# Substitutions in a nanobody against a Pseudoalteromonas DUF4844 protein

The surface this nanobody came to cover lies on a DUF4844 domain-containing protein from Pseudoalteromonas. It consists mainly of a helical face rich in aspartate and glutamate, an adjoining loop of small and polar residues, and two leucines near the end of the chain.

Target sequence: MYDPLEDIIDQKLDVSDETVRSLISLSKGDLFSDLPGEIPGEKEMLIEHFQTVIDAIIQGIVANPSKLWVFTIIQTALIEIDGEDTETKEHFGDHIEMIMDVLSIESSDGLLGHYL

Starting nanobody sequence: QVQLVESGGGSVQAGGSLRLSCAASGRNFDRLNMAWFRQAPGKERENVAVIFAVNGNTYYAESVKGRFTISRDNAKNTVYLQMNSLKPEDTAVYYCAAQRRYYGFTTSESSFDYWGQGTQVTVSS

Predicted starting complex, target first:
């Protein structure tokens, strides 16, 4: 069985106090504010999955400054939303990219493309 | 959704210049890698240039290096291709394309999910 984590090229991340503060700031932002809002409960579901991911990253990133470790956590949420429609997935992907920006990760090496 | 509309094509004498524009609709333009591809009659579509969203790095096909310049203006949601020293072999339909950075930094056509309709560039000798 294929696991897209196997294609991740691991990279040591440069994690500073500012990095962690930026993740916390992102986690408290107005998440999924541009989602159209036509489907009841959809925004709340996406927020819940995103919060699970970013909270786990905030808790562990200093001890685990690894691209592979980060995507192990992100993958758990990607599996949960795999059945959603394309637009929903694109909005979730937009927010995952914000985490990547804070961590200076330029590519998911195909992992996001597999699920999203 | 992302919609792409090219403009600026036309006919020009060899040695001349043209500037292509591609207007993107939608949010998050600043997160898209943008590219130009071209297809000459009877040939496969090929990548001409890419400008990457995250770091602004560029890639150029060997056949256009030094003559073509890709650029982007995130305030206008627009990508440009400045084509100088044009040759008859540059004659093609030019396509604007976009990809999310989900696929990594690649120039493969299959990794671009959004495409414009194309604009004709004809370079006469």

Residues are numbered sequentially along each chain, without an antibody numbering scheme. Nothing here was measured: the structures were predicted, and each effect came from comparing how the modelled interfaces scored. Every variant was built on the baseline, the best design up to that point. The first baseline was the starting nanobody, which could not be placed reliably on the target.

1. The first variant combined N28K in CDR1, V54N in CDR2 and F105Y in CDR3. With the baseline's position uncertain, none of the old residues had a known partner. Computed binding went down. The variant could not be placed reliably either, so the loss cannot be traced to the added charge or to either new polar group.

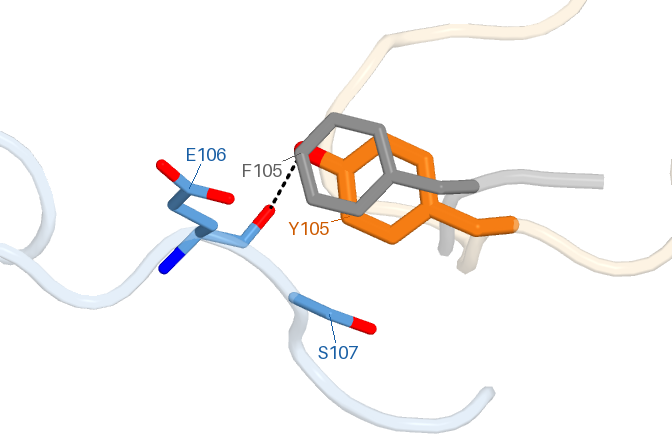
F105Y is shown near target Glu106 and Ser107, with the old side chain in gray, the new one in orange and the target's residues in blue. In every panel, a dashed line is a polar contact in that particular model; the text goes by what most predictions agree on, which may be fewer bonds.

2. N57R in CDR2 came with Y103G and F105D in CDR3, adding two opposite charges and removing two aromatic rings that had no established contacts. The set was predicted to be tolerated, scoring about level with the baseline, which stayed in place. The binding mode remained unresolved, and the individual effects may have been small or may have cancelled.

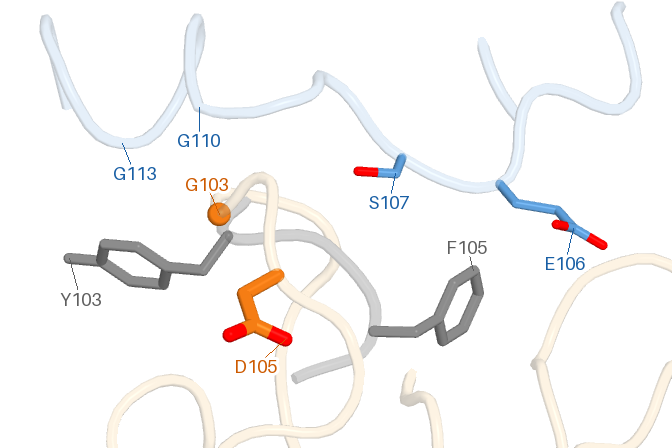
Y103G and F105D are shown with target Glu106, Ser107, Gly110 and Gly113.

3. Q99A trimmed a glutamine at the start of CDR3, with no known target partner, to a methyl group. This variant scored below the baseline. Its placement was still uncertain, leaving no contacts to explain the drop.

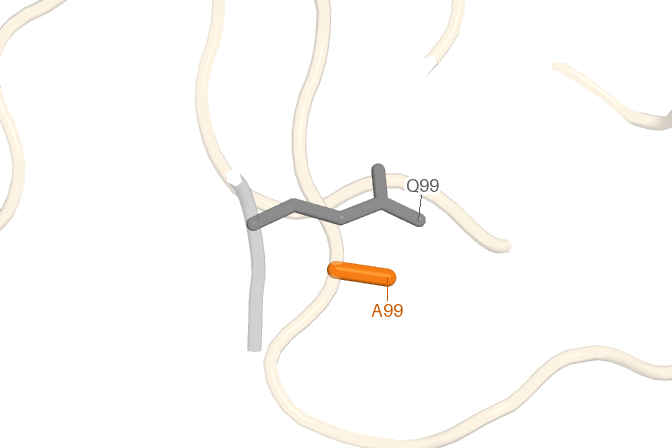
Q99A is shown with no target residue close enough to be drawn.

4. Y103R exchanged a CDR3 tyrosine, whose contacts were undetermined, for a long, positively charged side chain. Predicted affinity was lower, and no dependable pose appeared. The target's overall acidity was evidently not enough to make an arginine useful here.

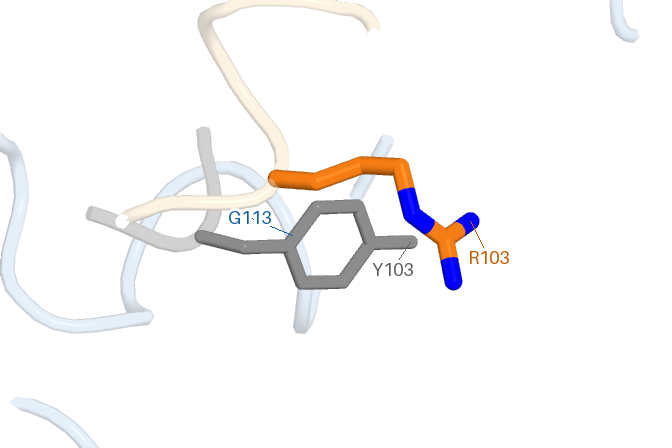
Y103R is shown beside target Gly113.

5. R31P put proline in place of a CDR1 arginine that had no assigned partner. The substitution was predicted to be damaging. Proline removes the charge and constrains the backbone, and either might have mattered, but the complex remained too uncertain to tell.

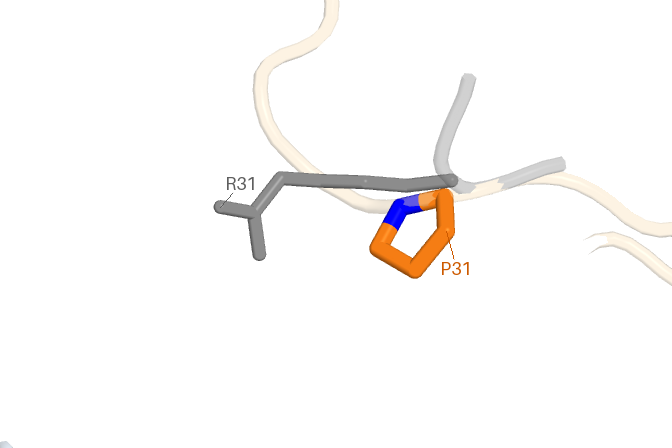
R31P is shown with the old binder laid onto the new pose and no target residue near enough to draw.

6. R100F replaced a CDR3 arginine, also without reliable contacts, with a hydrophobic ring. Computed binding fell, and the nanobody again found no settled position. Losing a positive charge against an acidic target is a possible cause.

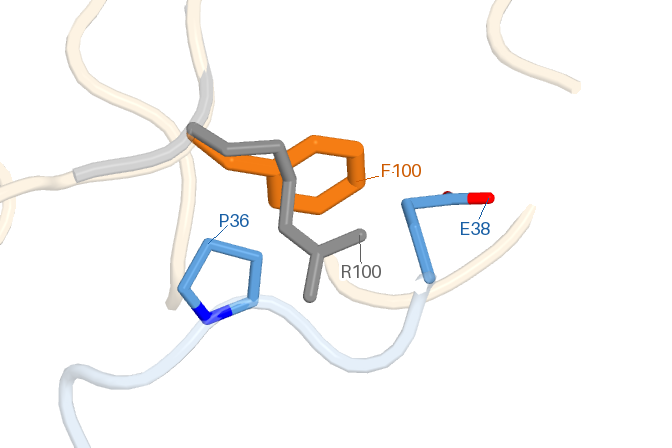
R100F is shown near target Pro36 and Glu38, with the old binder laid onto the new pose.

7. Y102L swapped a CDR3 tyrosine for a smaller, branched hydrophobic residue. What the tyrosine touched was unknown. The variant scored below the baseline and gave no trustworthy interface, so a role for the ring or its hydroxyl could only be suspected.

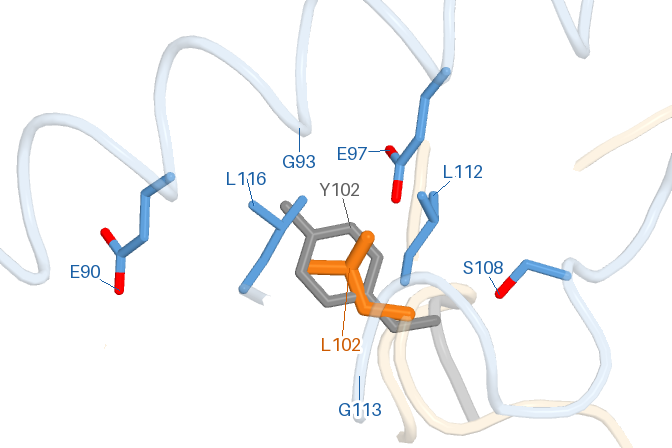
Y102L is shown among target residues including Glu90, Glu97, Leu112 and Leu116.

8. N55A in CDR2 was combined with R100K and Y114N in CDR3, all at positions without defined contacts. Predicted affinity came out lower, with the pose still in doubt. Lysine preserved the charge at position 100, but an amide and an aromatic ring were lost elsewhere, and the three effects cannot be separated.

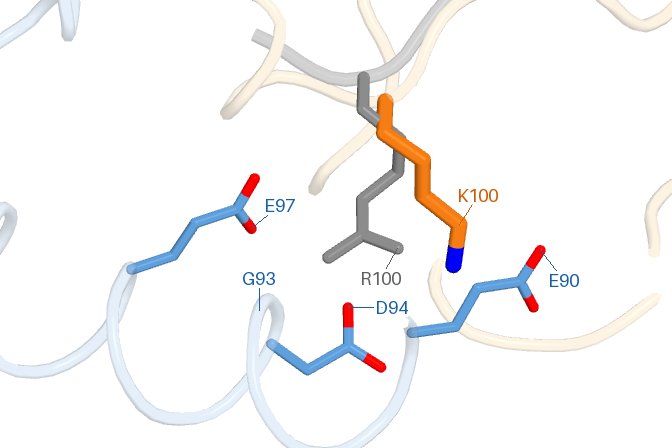
R100K is shown with target Glu90, Gly93, Asp94 and Glu97.

9. R31K kept the positive charge in CDR1 while exchanging arginine's broad guanidinium group, still without a known partner, for an amine. Computed binding went down. No reliable contacts emerged, but since both lysine and proline fell short, charge alone was probably not all that arginine offered.

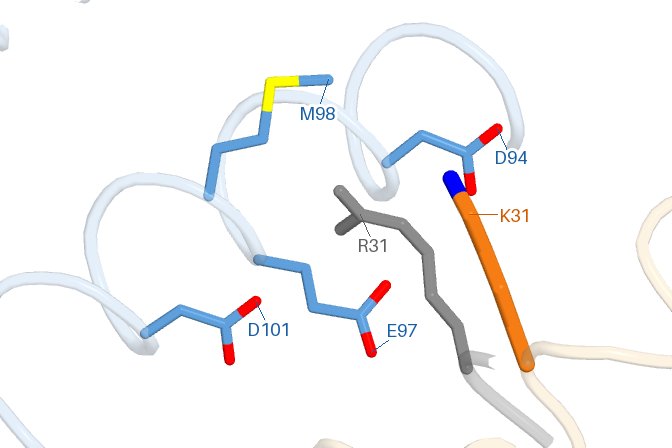
R31K is shown with target Asp94, Glu97, Met98 and Asp101.

10. R101L turned another CDR3 arginine with no established contacts into a nonpolar leucine. This was predicted to be damaging. Leucine cannot pair with the target's carboxylates, which may be the reason, although the variant's placement was too uncertain to show it.

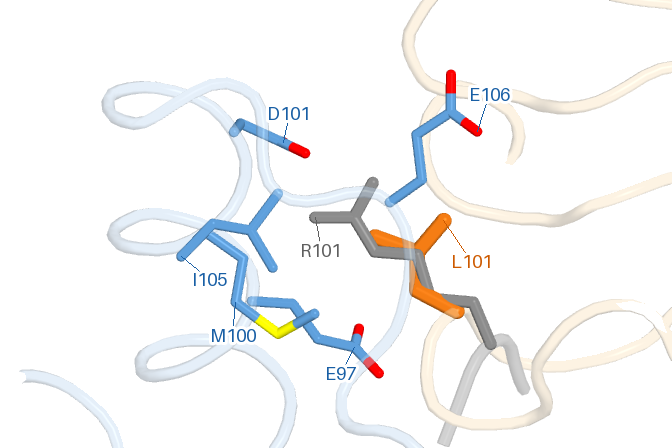
R101L is shown with target Glu97, Met100, Asp101, Ile105 and Glu106.

11. Y102H gave CDR3 a smaller, more polar ring in place of the tyrosine, whose partners remained undefined. Predicted affinity dropped, and the complex stayed unresolved. Histidine and leucine had now both fallen short, suggesting that the size or shape of tyrosine suited this position.

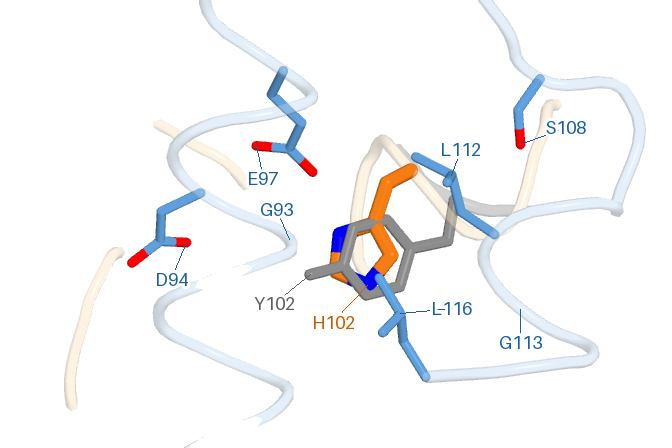
Y102H is shown among target residues including Asp94, Glu97, Leu112 and Leu116.

12. R27G in CDR1, N55I in CDR2 and R101P in CDR3 removed two arginines and an asparagine, none with a dependable contact. The combination scored below the baseline, again without a credible pose. Lost charge and altered loop flexibility are both plausible causes.

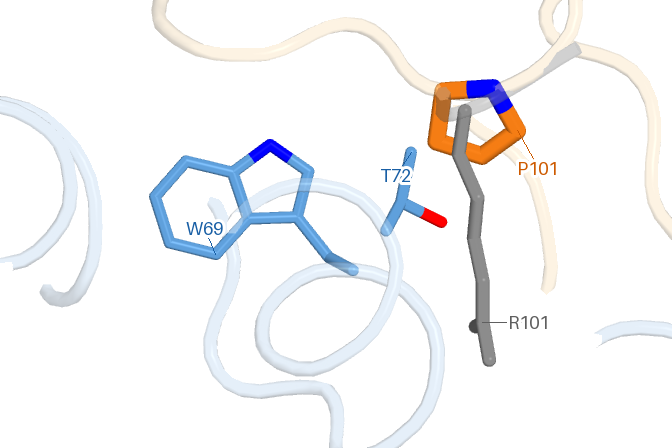
R101P is shown near target Trp69 and Thr72, with the old binder laid onto the new pose.

13. Y114N, previously part of variant 8, was tried alone, shortening a tyrosine with no known partner at the end of CDR3. Computed binding declined. The model offered no reliable contacts to account for it, though asparagine has less reach and less surface than tyrosine.

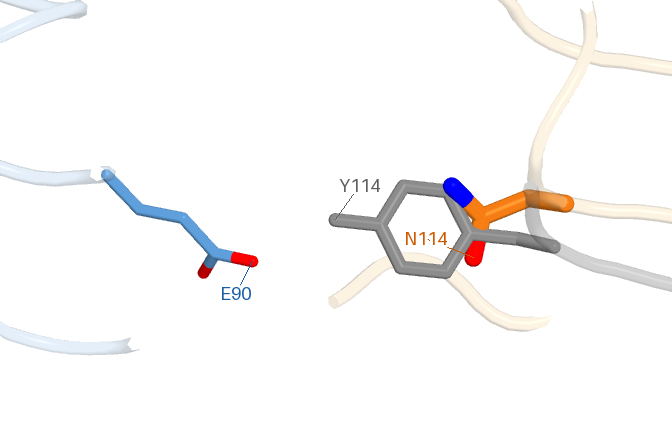
Y114N is shown with target Glu90.

14. G104D added a short, negatively charged side chain to a CDR3 glycine that had no identifiable contacts. Predicted affinity was far higher, and the variant became the new baseline. The nanobody now took a well-defined position. Its Asp104 lay against target Ser107 and Ser108 and made hydrogen bonds to Ser108 and to the backbone of Ser108, Asp109 and Gly110. An extra acid might seem a poor match for an acidic protein, but a carboxylate can accept several hydrogen bonds from a loop's backbone NH groups and serine hydroxyls. That local fit probably anchored CDR3, perhaps helped by the loss of glycine's flexibility.

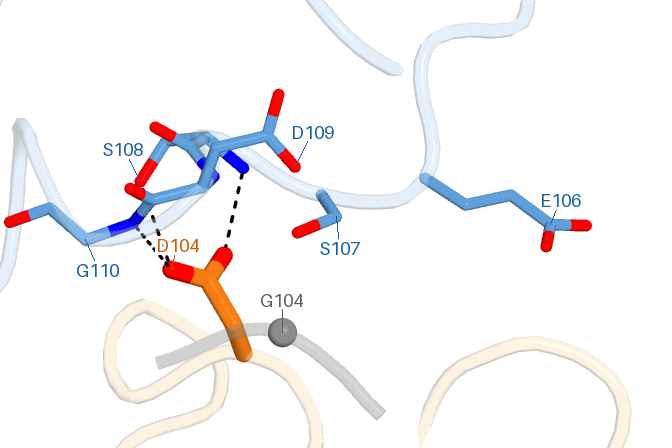
G104D is shown with the target loop of Glu106, Ser107, Ser108, Asp109 and Gly110.

15. R31W was made on the new baseline, carrying Asp104. There, the nanobody's Arg31 rested against target Asp94 and formed a salt bridge with Glu97. Computed binding went down sharply, and the defined pose was lost. Tryptophan is bulky and cannot form that salt bridge. Together with the proline and lysine results, this suggests that the acidic helix suited arginine's combination of charge, reach and multiple hydrogen bond donors.

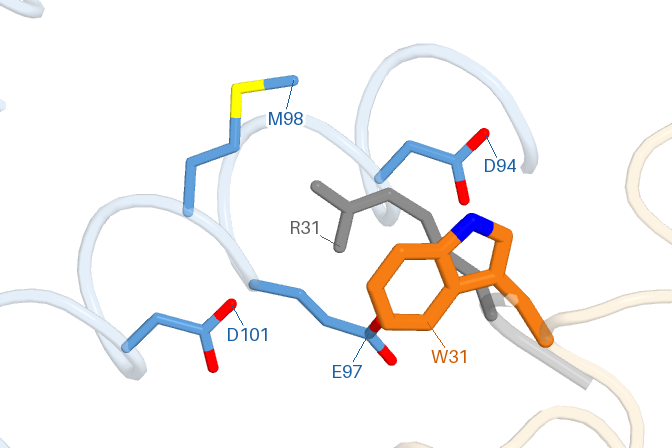
R31W is shown with target Asp94, Glu97, Met98 and Asp101.

16. R31L, F105S and Y114E changed three contacting residues of the nanobody. Arg31 had engaged target Asp94 and Glu97, Phe105 had leaned on Ser107, and Tyr114 had made a hydrogen bond to Glu90. The set was predicted to be severely damaging, and the nanobody could no longer be placed with confidence. Leucine removed a charge partner, serine offered less surface, and glutamate may have been repelled by target Glu90. Any of these could have contributed.

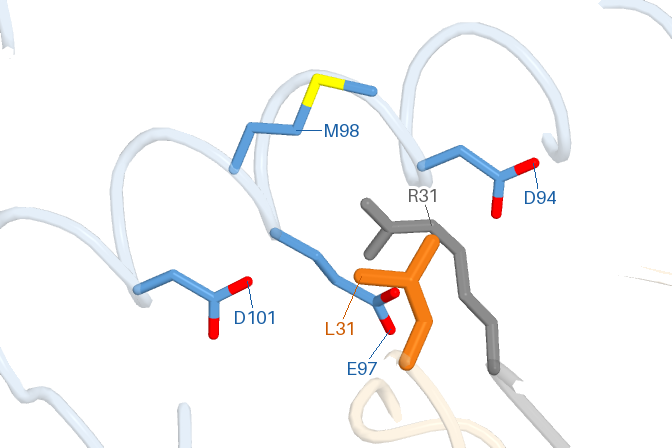
R31L is shown with target Asp94, Glu97, Met98 and Asp101.

17. V54A in CDR2 was joined by Q99A and F105W in CDR3. The nanobody's Val54 had touched target Glu106, Phe105 had touched Ser107, and Gln99 had no consistent contact. Computed binding went up, and all three substitutions were carried into the baseline. Ala54 still met Glu106, Ala99 made no lasting contact, and Trp105 covered both Glu106 and Ser107. Elsewhere, the nanobody's Arg31 gained packing against target Glu97, while its Tyr102 lost contact with Glu90. Asp104 gave up its packing on Ser107 and its hydrogen bond to the Ser108 backbone. The broader tryptophan ring may have helped, but no variant isolated it. Q99A had been unfavorable alone in the starting design, so its effect may depend on context or may have been outweighed.

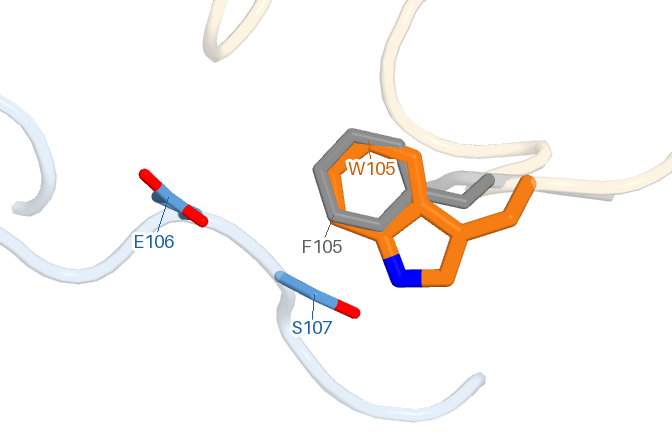
F105W is shown with target Glu106 and Ser107.

18. R31T, A54V and Y102F were made together. In the baseline, the nanobody's Arg31 lay along target Asp94 and Glu97 and formed salt bridges with Glu97 and Asp101. Ala54 touched Glu106, and Tyr102 sat against Leu112 and Leu116. The variant scored far below the baseline and had no reliable pose. Losing the arginine is the likeliest cause, since valine at 54 had been compatible with a defined interface and phenylalanine keeps the ring at 102. The missing tyrosine hydroxyl cannot be ruled out, however.

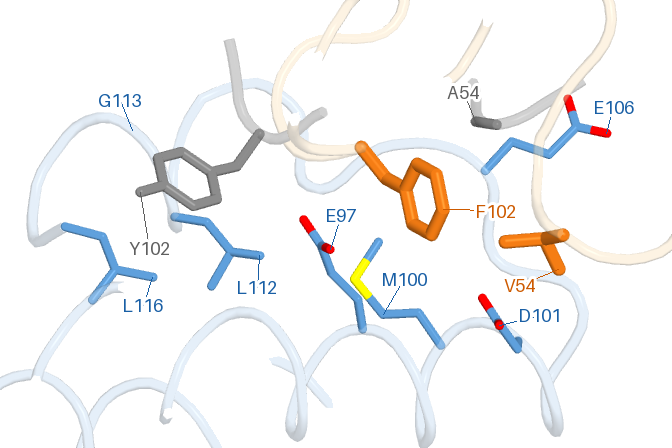
Y102F and A54V are shown with target residues including Glu97, Glu106, Leu112 and Leu116.

The best design overall was variant 17, carrying V54A, Q99A, G104D and F105W. Its predicted affinity was far higher than that of the starting nanobody, and its interface was modelled with confidence.

Final nanobody sequence: QVQLVESGGGSVQAGGSLRLSCAASGRNFDRLNMAWFRQAPGKERENVAVIFAANGNTYYAESVKGRFTISRDNAKNTVYLQMNSLKPEDTAVYYCAAARRYYDWTTSESSFDYWGQGTQVTVSS

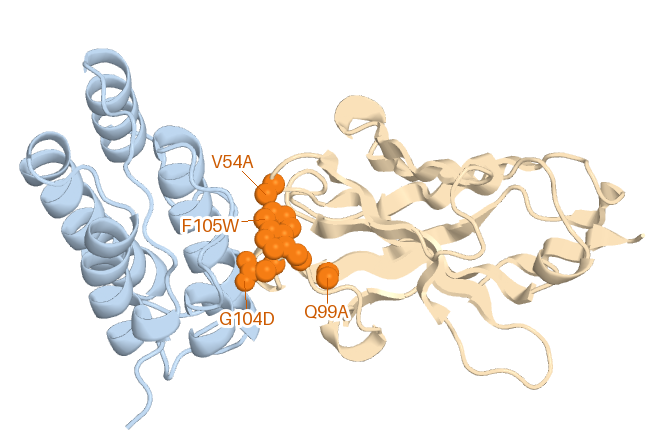
The whole final complex is shown with the target in pale blue, the binder in pale orange and the side chains that differ from the start as orange spheres.

On the target's loop, the predictions favor a short hydrogen bond acceptor at nanobody position 104. Aspartate there was the one substitution that produced a large gain by itself, and in the final model it bonded to target Ser107 and the Gly110 backbone. Nearby, the nanobody's Trp105 covered target Glu106 and Ser107, while Ala54 touched Glu106 and Asn55 made a hydrogen bond to it. Tryptophan and alanine were supported only as part of a combination.

Along the acidic face, the predictions favor arginines that can reach specific carboxylates. The nanobody's Arg31 paired with target Glu97 and Asp101, Arg27 with Asp34 and Asp94, and Arg100 with Glu90. Its Arg101 paired with Asp101 and also bonded to the Ile105 backbone. The nanobody's Asn28 and Tyr114 added hydrogen bonds to target Asp94 and Glu90 respectively, and Tyr102 supplied a large ring for the hydrophobic patch of Leu112 and Leu116.

The predictions argue most strongly against replacing Arg31, since every variant without it scored lower. With less certainty, because those comparisons lacked a reliable pose, they also disfavor hydrophobic residues at 100 and 101 and smaller side chains at 102 and 114. Net charge was a poor guide: arginine at 103 lowered computed binding, while aspartate one position along raised it greatly.